Biochemist: The target is a DUF5615 domain-containing protein, possibly just one domain of it, and the binder is a nanobody.

Target sequence: MTKRKSSRVPDRLTILLDQNVPQAVVSWLKLLKPTWAVFHTGDVGLSGKSDEEVFAWAQQQGAVVVTFDEDFADGRSFPAQRHHGIVRLRVWPTTIEETEQALGRLLSEVTEAELTTSLIIVDRSRIRVRTRPQ

Starting nanobody, numbered sequentially along the chain: QVQLQESGGGLVQPGGSLRLSCAASGSEFSILDYGWYRQVPGKERELVATIFRSGLLIFADSARGRFTISRGNAKNTVYLQMNNLKPEDTAVYYCWSLDYLRNLKVTWGQGTQVTVSS

Here is the predicted structure of the unmutated complex.
Amino acid sequence: MTKRKSSRVPDRLTILLDQNVPQAVVSWLKLLKPTWAVFHTGDVGLSGKSDEEVFAWAQQQGAVVVTFDEDFADGRSFPAQRHHGIVRLRVWPTTIEETEQALGRLLSEVTEAELTTSLIIVDRSRIRVRTRPQ
Amino acid sequence: QVQLQESGGGLVQPGGSLRLSCAASGSEFSILDYGWYRQVPGKERELVATIFRSGLLIFADSARGRFTISRGNAKNTVYLQMNNLKPEDTAVYYCWSLDYLRNLKVTWGQGTQVTVSS
């Protein structure tokens, strides 16, 4: 029996953490989501690469991108219909503490289906979810 | 360095309840995050619940609505209340702590067995 593709969240989500996300977050996310495949750009040869190169890797892998970069998360820079999820963290400073708090709220408030279909903006007080247009 | 000791496991009938305790010592309780993991033999281990130092909670889908997690600050203890238990909840339950000031270092307890069977 085949699974319904349009309503299904993948059994194992792939997450790409952009270079400004602290490396320790890889292990932390794996602790909270042990079925997720979590990569840092430094783990996959993307350190110092352009936003376009990072996005292309994410498209190829079906990965959710987690980034602090506003231009990367701007839908005008990348067609929203082509991404597999983008999380923009709008917290400062970009320390482990601020990153953990933002991602903790994300994991508590946002479903895996929303993660893979949406542009999500996380600041200190709220989370905004912009689902891909149909 | 924090030390964690779980207790409260045991045998319970389907539909029953158990409360697991995780006593923490050797570090300041209030600055750590805590959670519960479980491992069913022959399956991948899974997160059950997390309580962040802020009070924010995360639950696995299998636990949501049936389990609650809380802190007893006066006793330096984290609790997992498990209600409406099912045979699928049979596992070893591990408490863990996470220290964001030490690069998100994780410390594990020894585990406590929960068995749900008639």

Where is the site?

Structural biologist: Mostly on two helical stretches of the target, A24 to L32 and I96 to S108. The nanobody meets them with CDR2, CDR3 and part of its framework. All structures and outcomes here are computed estimates, and none has been measured.

Biochemist: Binder D33, in CDR1, lies near target E100, and CDR2's L57 makes a backbone hydrogen bond to target S108. In CDR3, W96 touches target L31 and L32, and L98 target W28. Do D33K, L57W, W96F and L98W give the target a stronger partner?

Structural biologist: No, a far weaker one is predicted. The variant has no reliable pose, so contacts cannot identify the cause. The start remains the running best.

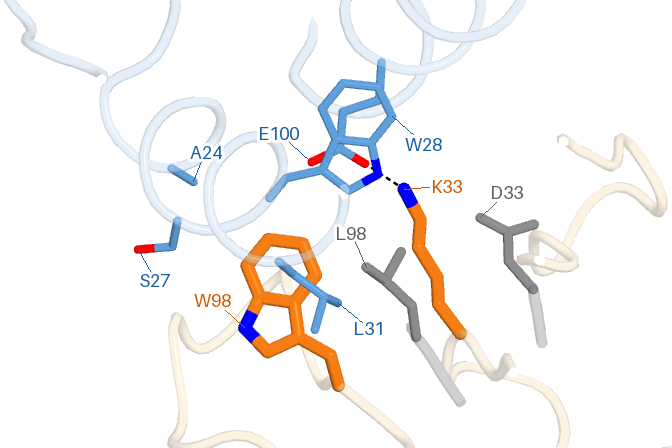
L98W and D33K near target W28, L31 and E100, with old side chains gray, new ones orange and target residues blue. Here and below, any dashes link polar atoms that lie close in one sampled model; a bond that most other predictions lack is treated as absent in the text.

Biochemist: Consider L56I, in CDR2, where leucine rests against target G104, R105 and S108. Does it raise, lower or preserve binding?

Structural biologist: It preserves predicted binding, and we keep the start. Isoleucine retains R105, while binder L57 and I58 lose hold of target S108 and F52 gains target L32. Those shifts may offset each other.

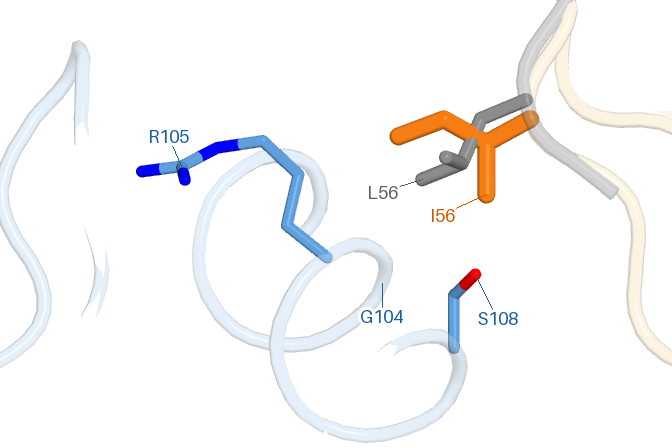
L56I beside target G104, R105 and S108.

Biochemist: Any benefit from L56I combined with W96F and F52L? Binder F52, in CDR2, touches target W28, E100 and G104.

Structural biologist: Yes, a predicted benefit, making this the running best. Binder L52 only grazes target E100 and G104, I56 meets target G104 and R105, and F96 keeps target L31, which binder L98 now reaches too. Smaller side chains may let the surfaces settle together, though no single replacement can take the credit.

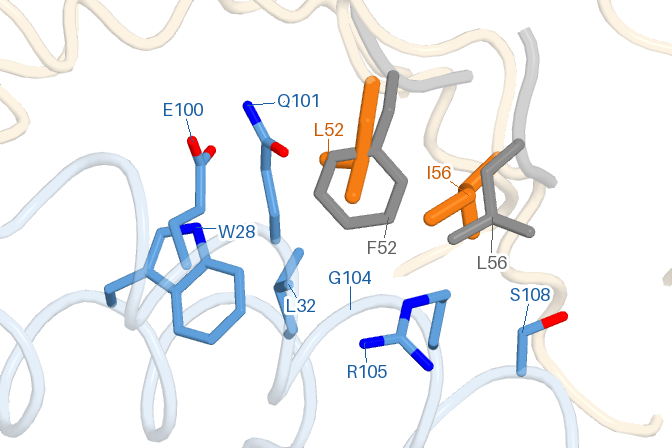
L56I and F52L near target W28, E100, G104 and R105.

Biochemist: Would L57K, I58V, L98M and N103S help or hurt? Binder L57 bonds to target S108, I58 touches target L107, L98 meets target W28 and L31, and CDR3's N103 skims target A24 and I96.

Structural biologist: Hurt, by the prediction. Valine and methionine keep their partners, serine skims only A24, and lysine loses the backbone bond. That loss may contribute, but the effects cannot be separated.

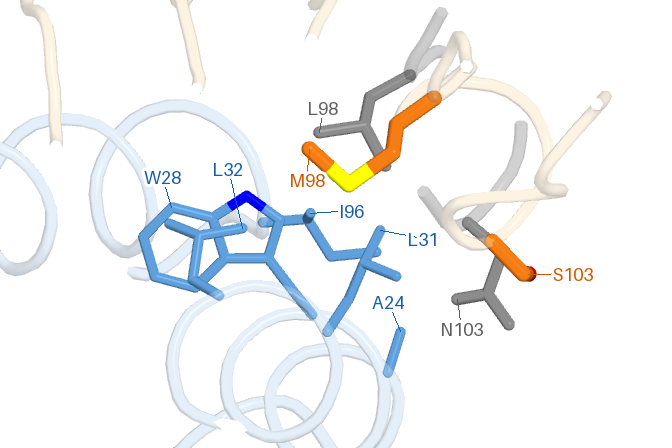
L98M and N103S near target A24, W28, L31 and I96.

Biochemist: Do D33S, I56V and F96Y improve binding? Binder D33 neighbors target E100, I56 lies against target G104 and R105, and F96 against target L31.

Structural biologist: No, they make predicted binding far worse. Tyrosine still meets L31, but serine hardly reaches E100 and valine only brushes its helix. Shortening position 56 may loosen the fit, and removing a like charge evidently does not rescue the combination.

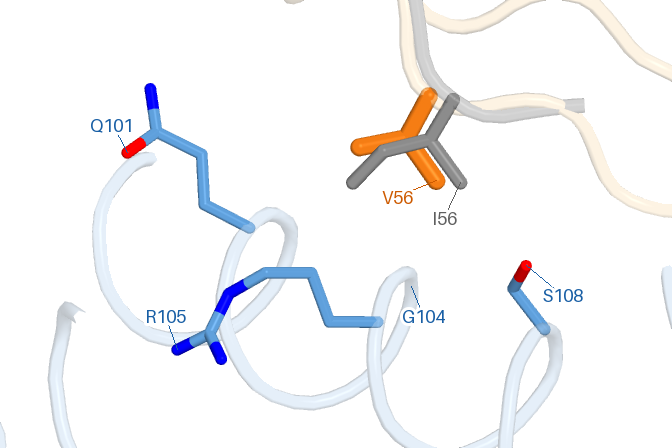
I56V beside target G104, R105 and S108.

Biochemist: Is the binder improved by D33I, F96W, Y100I and L104Q? Besides D33 and F96, that changes CDR3's Y100, touching target E97, and L104, touching target A24, W28 and I96.

Structural biologist: It appears not; predicted binding worsens. Binder I33 meets target W28 and E100, W96 regains target L32, I100 covers target W28, I96 and E100, and Q104 keeps only target A24. The contacts don't explain the decline.

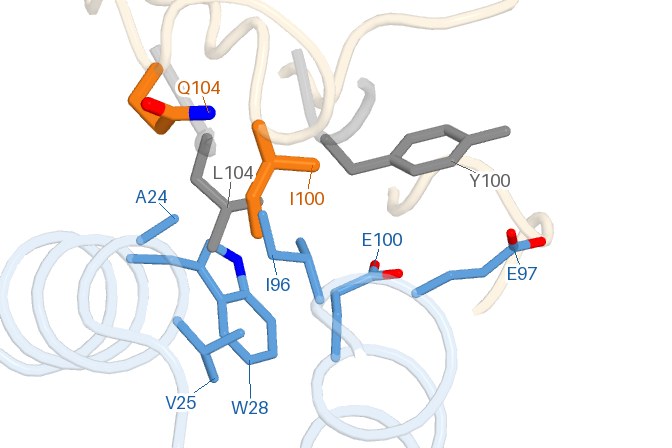
Y100I and L104Q near target A24, W28, I96 and E100.

Biochemist: Binder N103 makes only glancing contact with target A24 and I96. Could you check whether N103Q gives a stronger partner than the running best?

Structural biologist: An equivalent one is predicted, so it is not kept. The longer amide is just as peripheral, which probably explains the indifference.

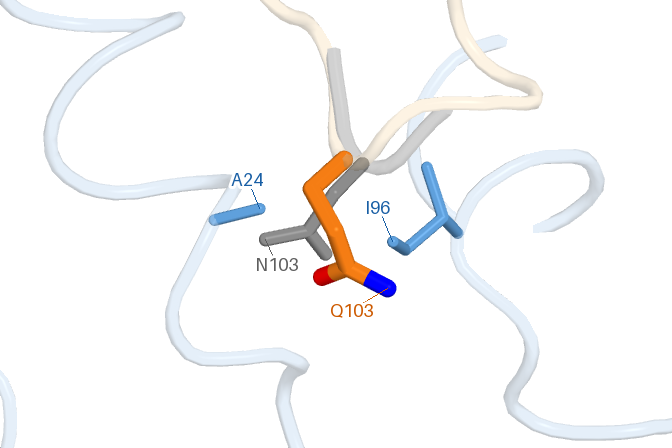
N103Q near target A24 and I96.

Biochemist: Consider D33L alone, removing the negative charge beside target E100. Does binding rise, fall or hold?

Structural biologist: It falls sharply in the prediction. Leucine touches target W28, but binder L104 loses target W28 and I96. Aspartate may provide a small polar group that the local arrangement needs, despite the nearby like charge.

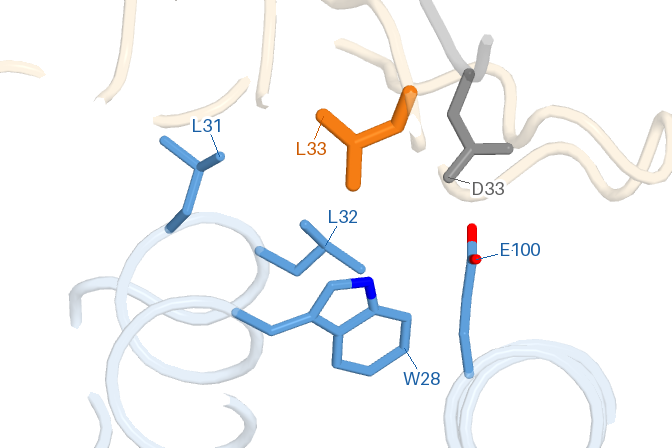
D33L near target W28, L31 and E100.

Biochemist: Any benefit from L104Q alone? That leucine sits against target A24, W28 and I96.

Structural biologist: Yes, a predicted benefit, and a new running best. Glutamine keeps just A24, while binder Y100 trades target E97 for A24, L52 gains target W28, and framework Y37 gains target P34. Giving up the leucine may let its neighbors seat better.

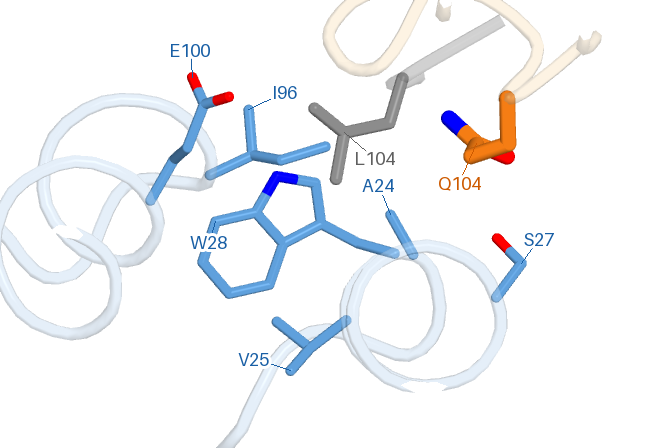
L104Q near target A24, W28 and I96.

Biochemist: Would S54G, Y100I, L101D and Q104R help or hurt? CDR2's S54 touches target Q101. Binder Y100 covers target A24, W28, I96 and E100 and bonds to I96's backbone. Binder L101 meets target E97, and Q104 target A24.

Structural biologist: They are predicted to hurt. Arginine adds a bond to A24's backbone and a salt bridge to target E100, but glycine loses steady contact, isoleucine only brushes the target, and aspartate puts like charge beside E97. The losses plausibly outweigh the new bonds.

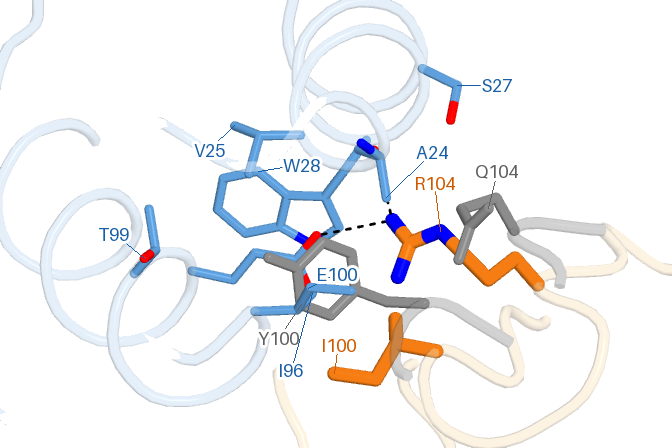
Y100I and Q104R near target A24, W28, I96 and E100.

Biochemist: Do D33E, L52F, R53H and Y100W improve binding? Binder D33 and Y100 sit as before, L52 touches target W28, and CDR2's R53 forms a salt bridge with target E97.

Structural biologist: No, predicted binding becomes much worse. Both new aromatics make broad contact around target W28, but histidine loses the salt bridge, tryptophan lacks tyrosine's backbone bond, and glutamate still faces target E100. Extra bulk seems a poor substitute for those polar links.

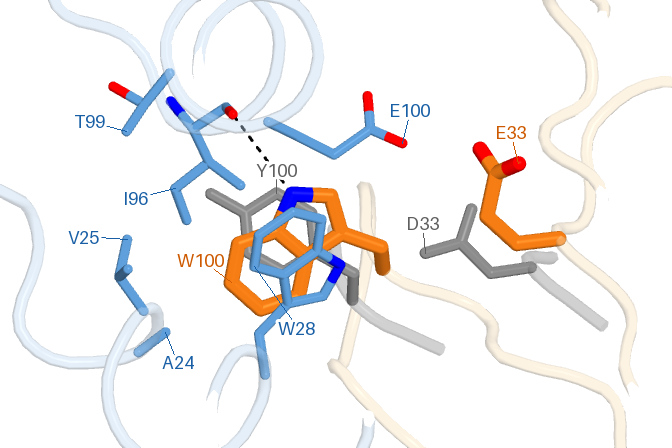
Y100W and D33E near target A24, W28, I96 and E100.

Biochemist: Is the binder improved by D33N, R53L, F96W and Q104N? The originals sit by target E100, E97, L31 and A24, respectively.

Structural biologist: It appears not; predicted binding drops steeply. Binder N104 bonds to target E100 and A24's backbone, and W96 keeps target L31. However, N33 makes only faint contact, L53 has no steady partner, and L57's bond to target S108 disappears. Losing the salt bridge or the aspartate could each matter.

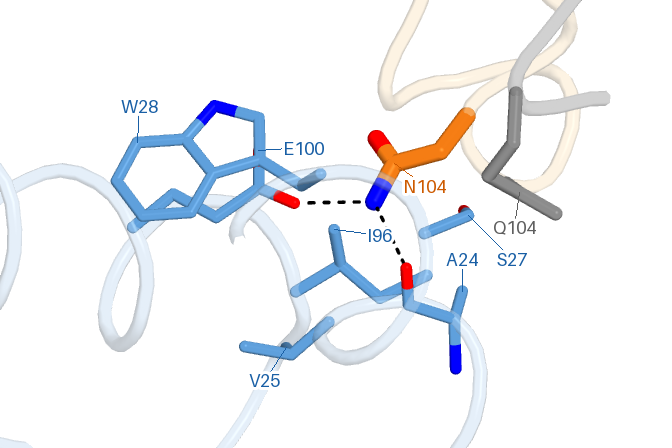
Q104N near target A24, S27 and E100.

Biochemist: CDR3's V106 touches target L31, while binder Y100 bonds to target I96 and Q104 meets target A24. Do Y100F, Q104N and V106T make a stronger partner?

Structural biologist: No, a weaker one is expected. Asparagine bonds to target A24 and S27. Phenylalanine keeps broad contact but has no hydroxyl for the backbone bond, and threonine scarcely reaches L31. A polar group may suit that leucine surface poorly, though it isn't tested alone.

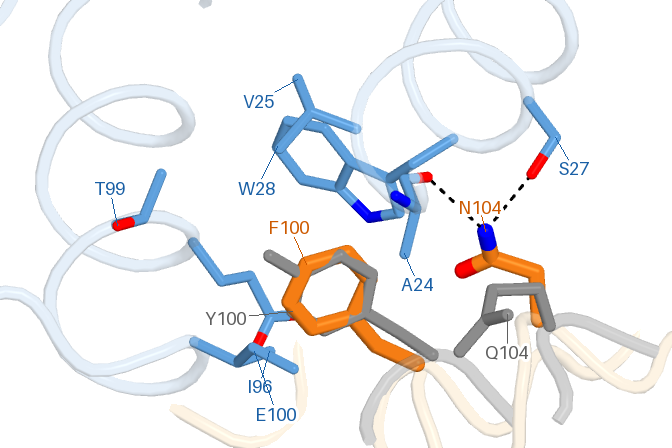
Y100F and Q104N near target A24, S27, W28 and I96.

Biochemist: Consider I56E, where isoleucine lies along target Q101, G104 and R105. Does it raise, lower or preserve binding?

Structural biologist: It lowers predicted binding greatly, leaving no trustworthy pose. Although R105 offers an opposite charge, glycine leaves the helix surface exposed, which probably favors a nonpolar cover over a carboxylate that must shed water.

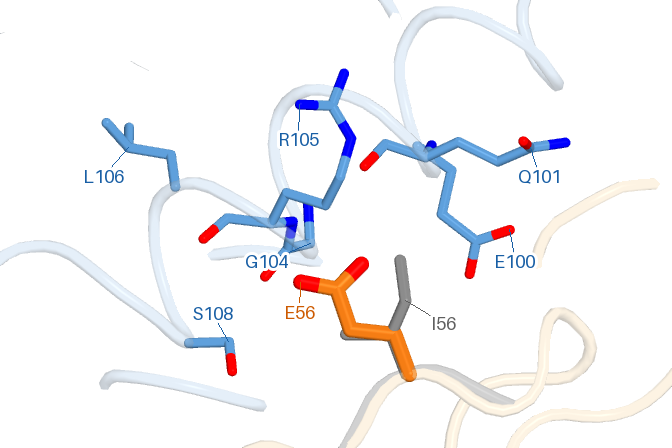
I56E laid onto the earlier design's pose, near target Q101, G104 and R105.

Biochemist: Any benefit from L57T, at the binder's backbone bond to target S108?

Structural biologist: No benefit and no harm is predicted, so leucine stays. The bond survives, presumably because it uses the main chain, which threonine can hold in the same place.

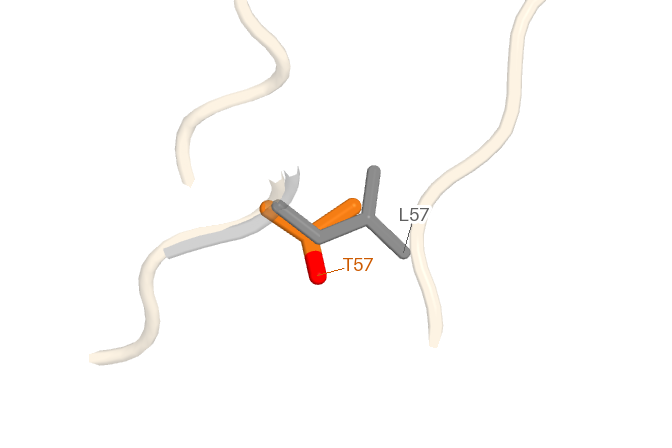
L57T, with no target residue close enough to be drawn.

Biochemist: Would F96W, L98I, Y100I and L101E help or hurt? Binder F96 touches target L31, L98 target W28 and L31, Y100 the patch around target I96, and L101 target E97.

Structural biologist: Help, by the prediction, and this becomes the running best. Binder W96 spans target L31 and L32, I98 keeps leucine's partners, I100 covers target W28, I96 and E100, and E101 rests against target I96. Binder D33 gains a hydrogen bond to target W28, and R53 switches its salt bridge to target E100. F96W and Y100I also appear in losing variants, so the gain probably depends on context.

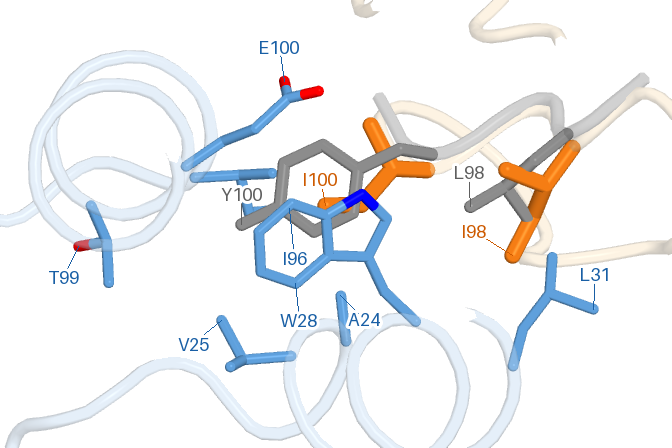
Y100I and L98I near target W28, L31, I96 and E100.

Biochemist: Do D33G, I56T and I100T improve binding? Binder D33 now bonds to target W28, I56 touches target Q101 and G104, and I100 covers target W28, I96 and E100.

Structural biologist: No, predicted binding is far worse, and no dependable pose emerges. Removing the hydrogen-bonding side chain while making the isoleucines smaller and more polar could undermine several anchors at once.

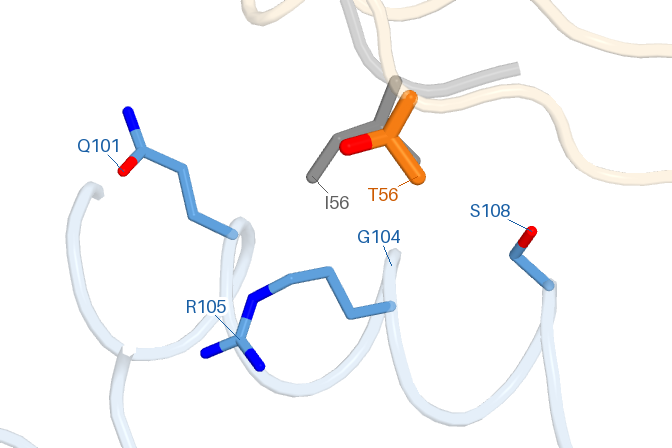
I56T near target Q101, G104 and R105.

Biochemist: Which design is best overall?

Structural biologist: The one carrying F52L, L56I, L98I, Y100I, L101E and L104Q, with binder W96 restored. Its interface is confidently modelled, and it is predicted to bind far better than the start.

Final sequence: QVQLQESGGGLVQPGGSLRLSCAASGSEFSILDYGWYRQVPGKERELVATILRSGILIFADSARGRFTISRGNAKNTVYLQMNNLKPEDTAVYYCWSIDIERNQKVTWGQGTQVTVSS

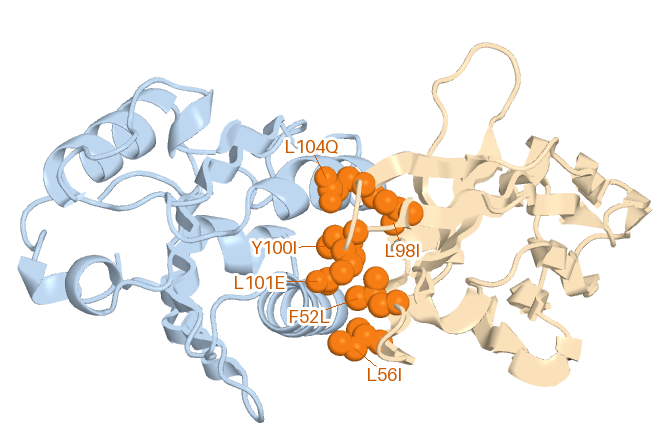
The final complex, with the target pale blue, the binder pale orange and side chains that differ from the start as orange spheres.

Biochemist: What does this target want from a binder?

Structural biologist: The predictions favor nonpolar cover for target W28, L31 and L32, supplied by binder L52, W96, I98 and V106 with framework Y37, L47 and W108. On the other helix they favor isoleucine or leucine at binder 56 over target G104, I58 against target L107, and I100 by target I96, although that last isoleucine wins only in combination.

The favored polar links are binder D33 to target W28, R53 to target E100, and the backbone of 57 to target S108. Glutamine is preferred to leucine at binder 104, while 57 and 103 each tolerate a modest change.

They argue against a negative charge at binder 56 and, less directly, against shrinking it or giving up R53. They also discourage replacing D33 just because it neighbors a glutamate: every variant that does so fares worse, though only D33L isolates the effect.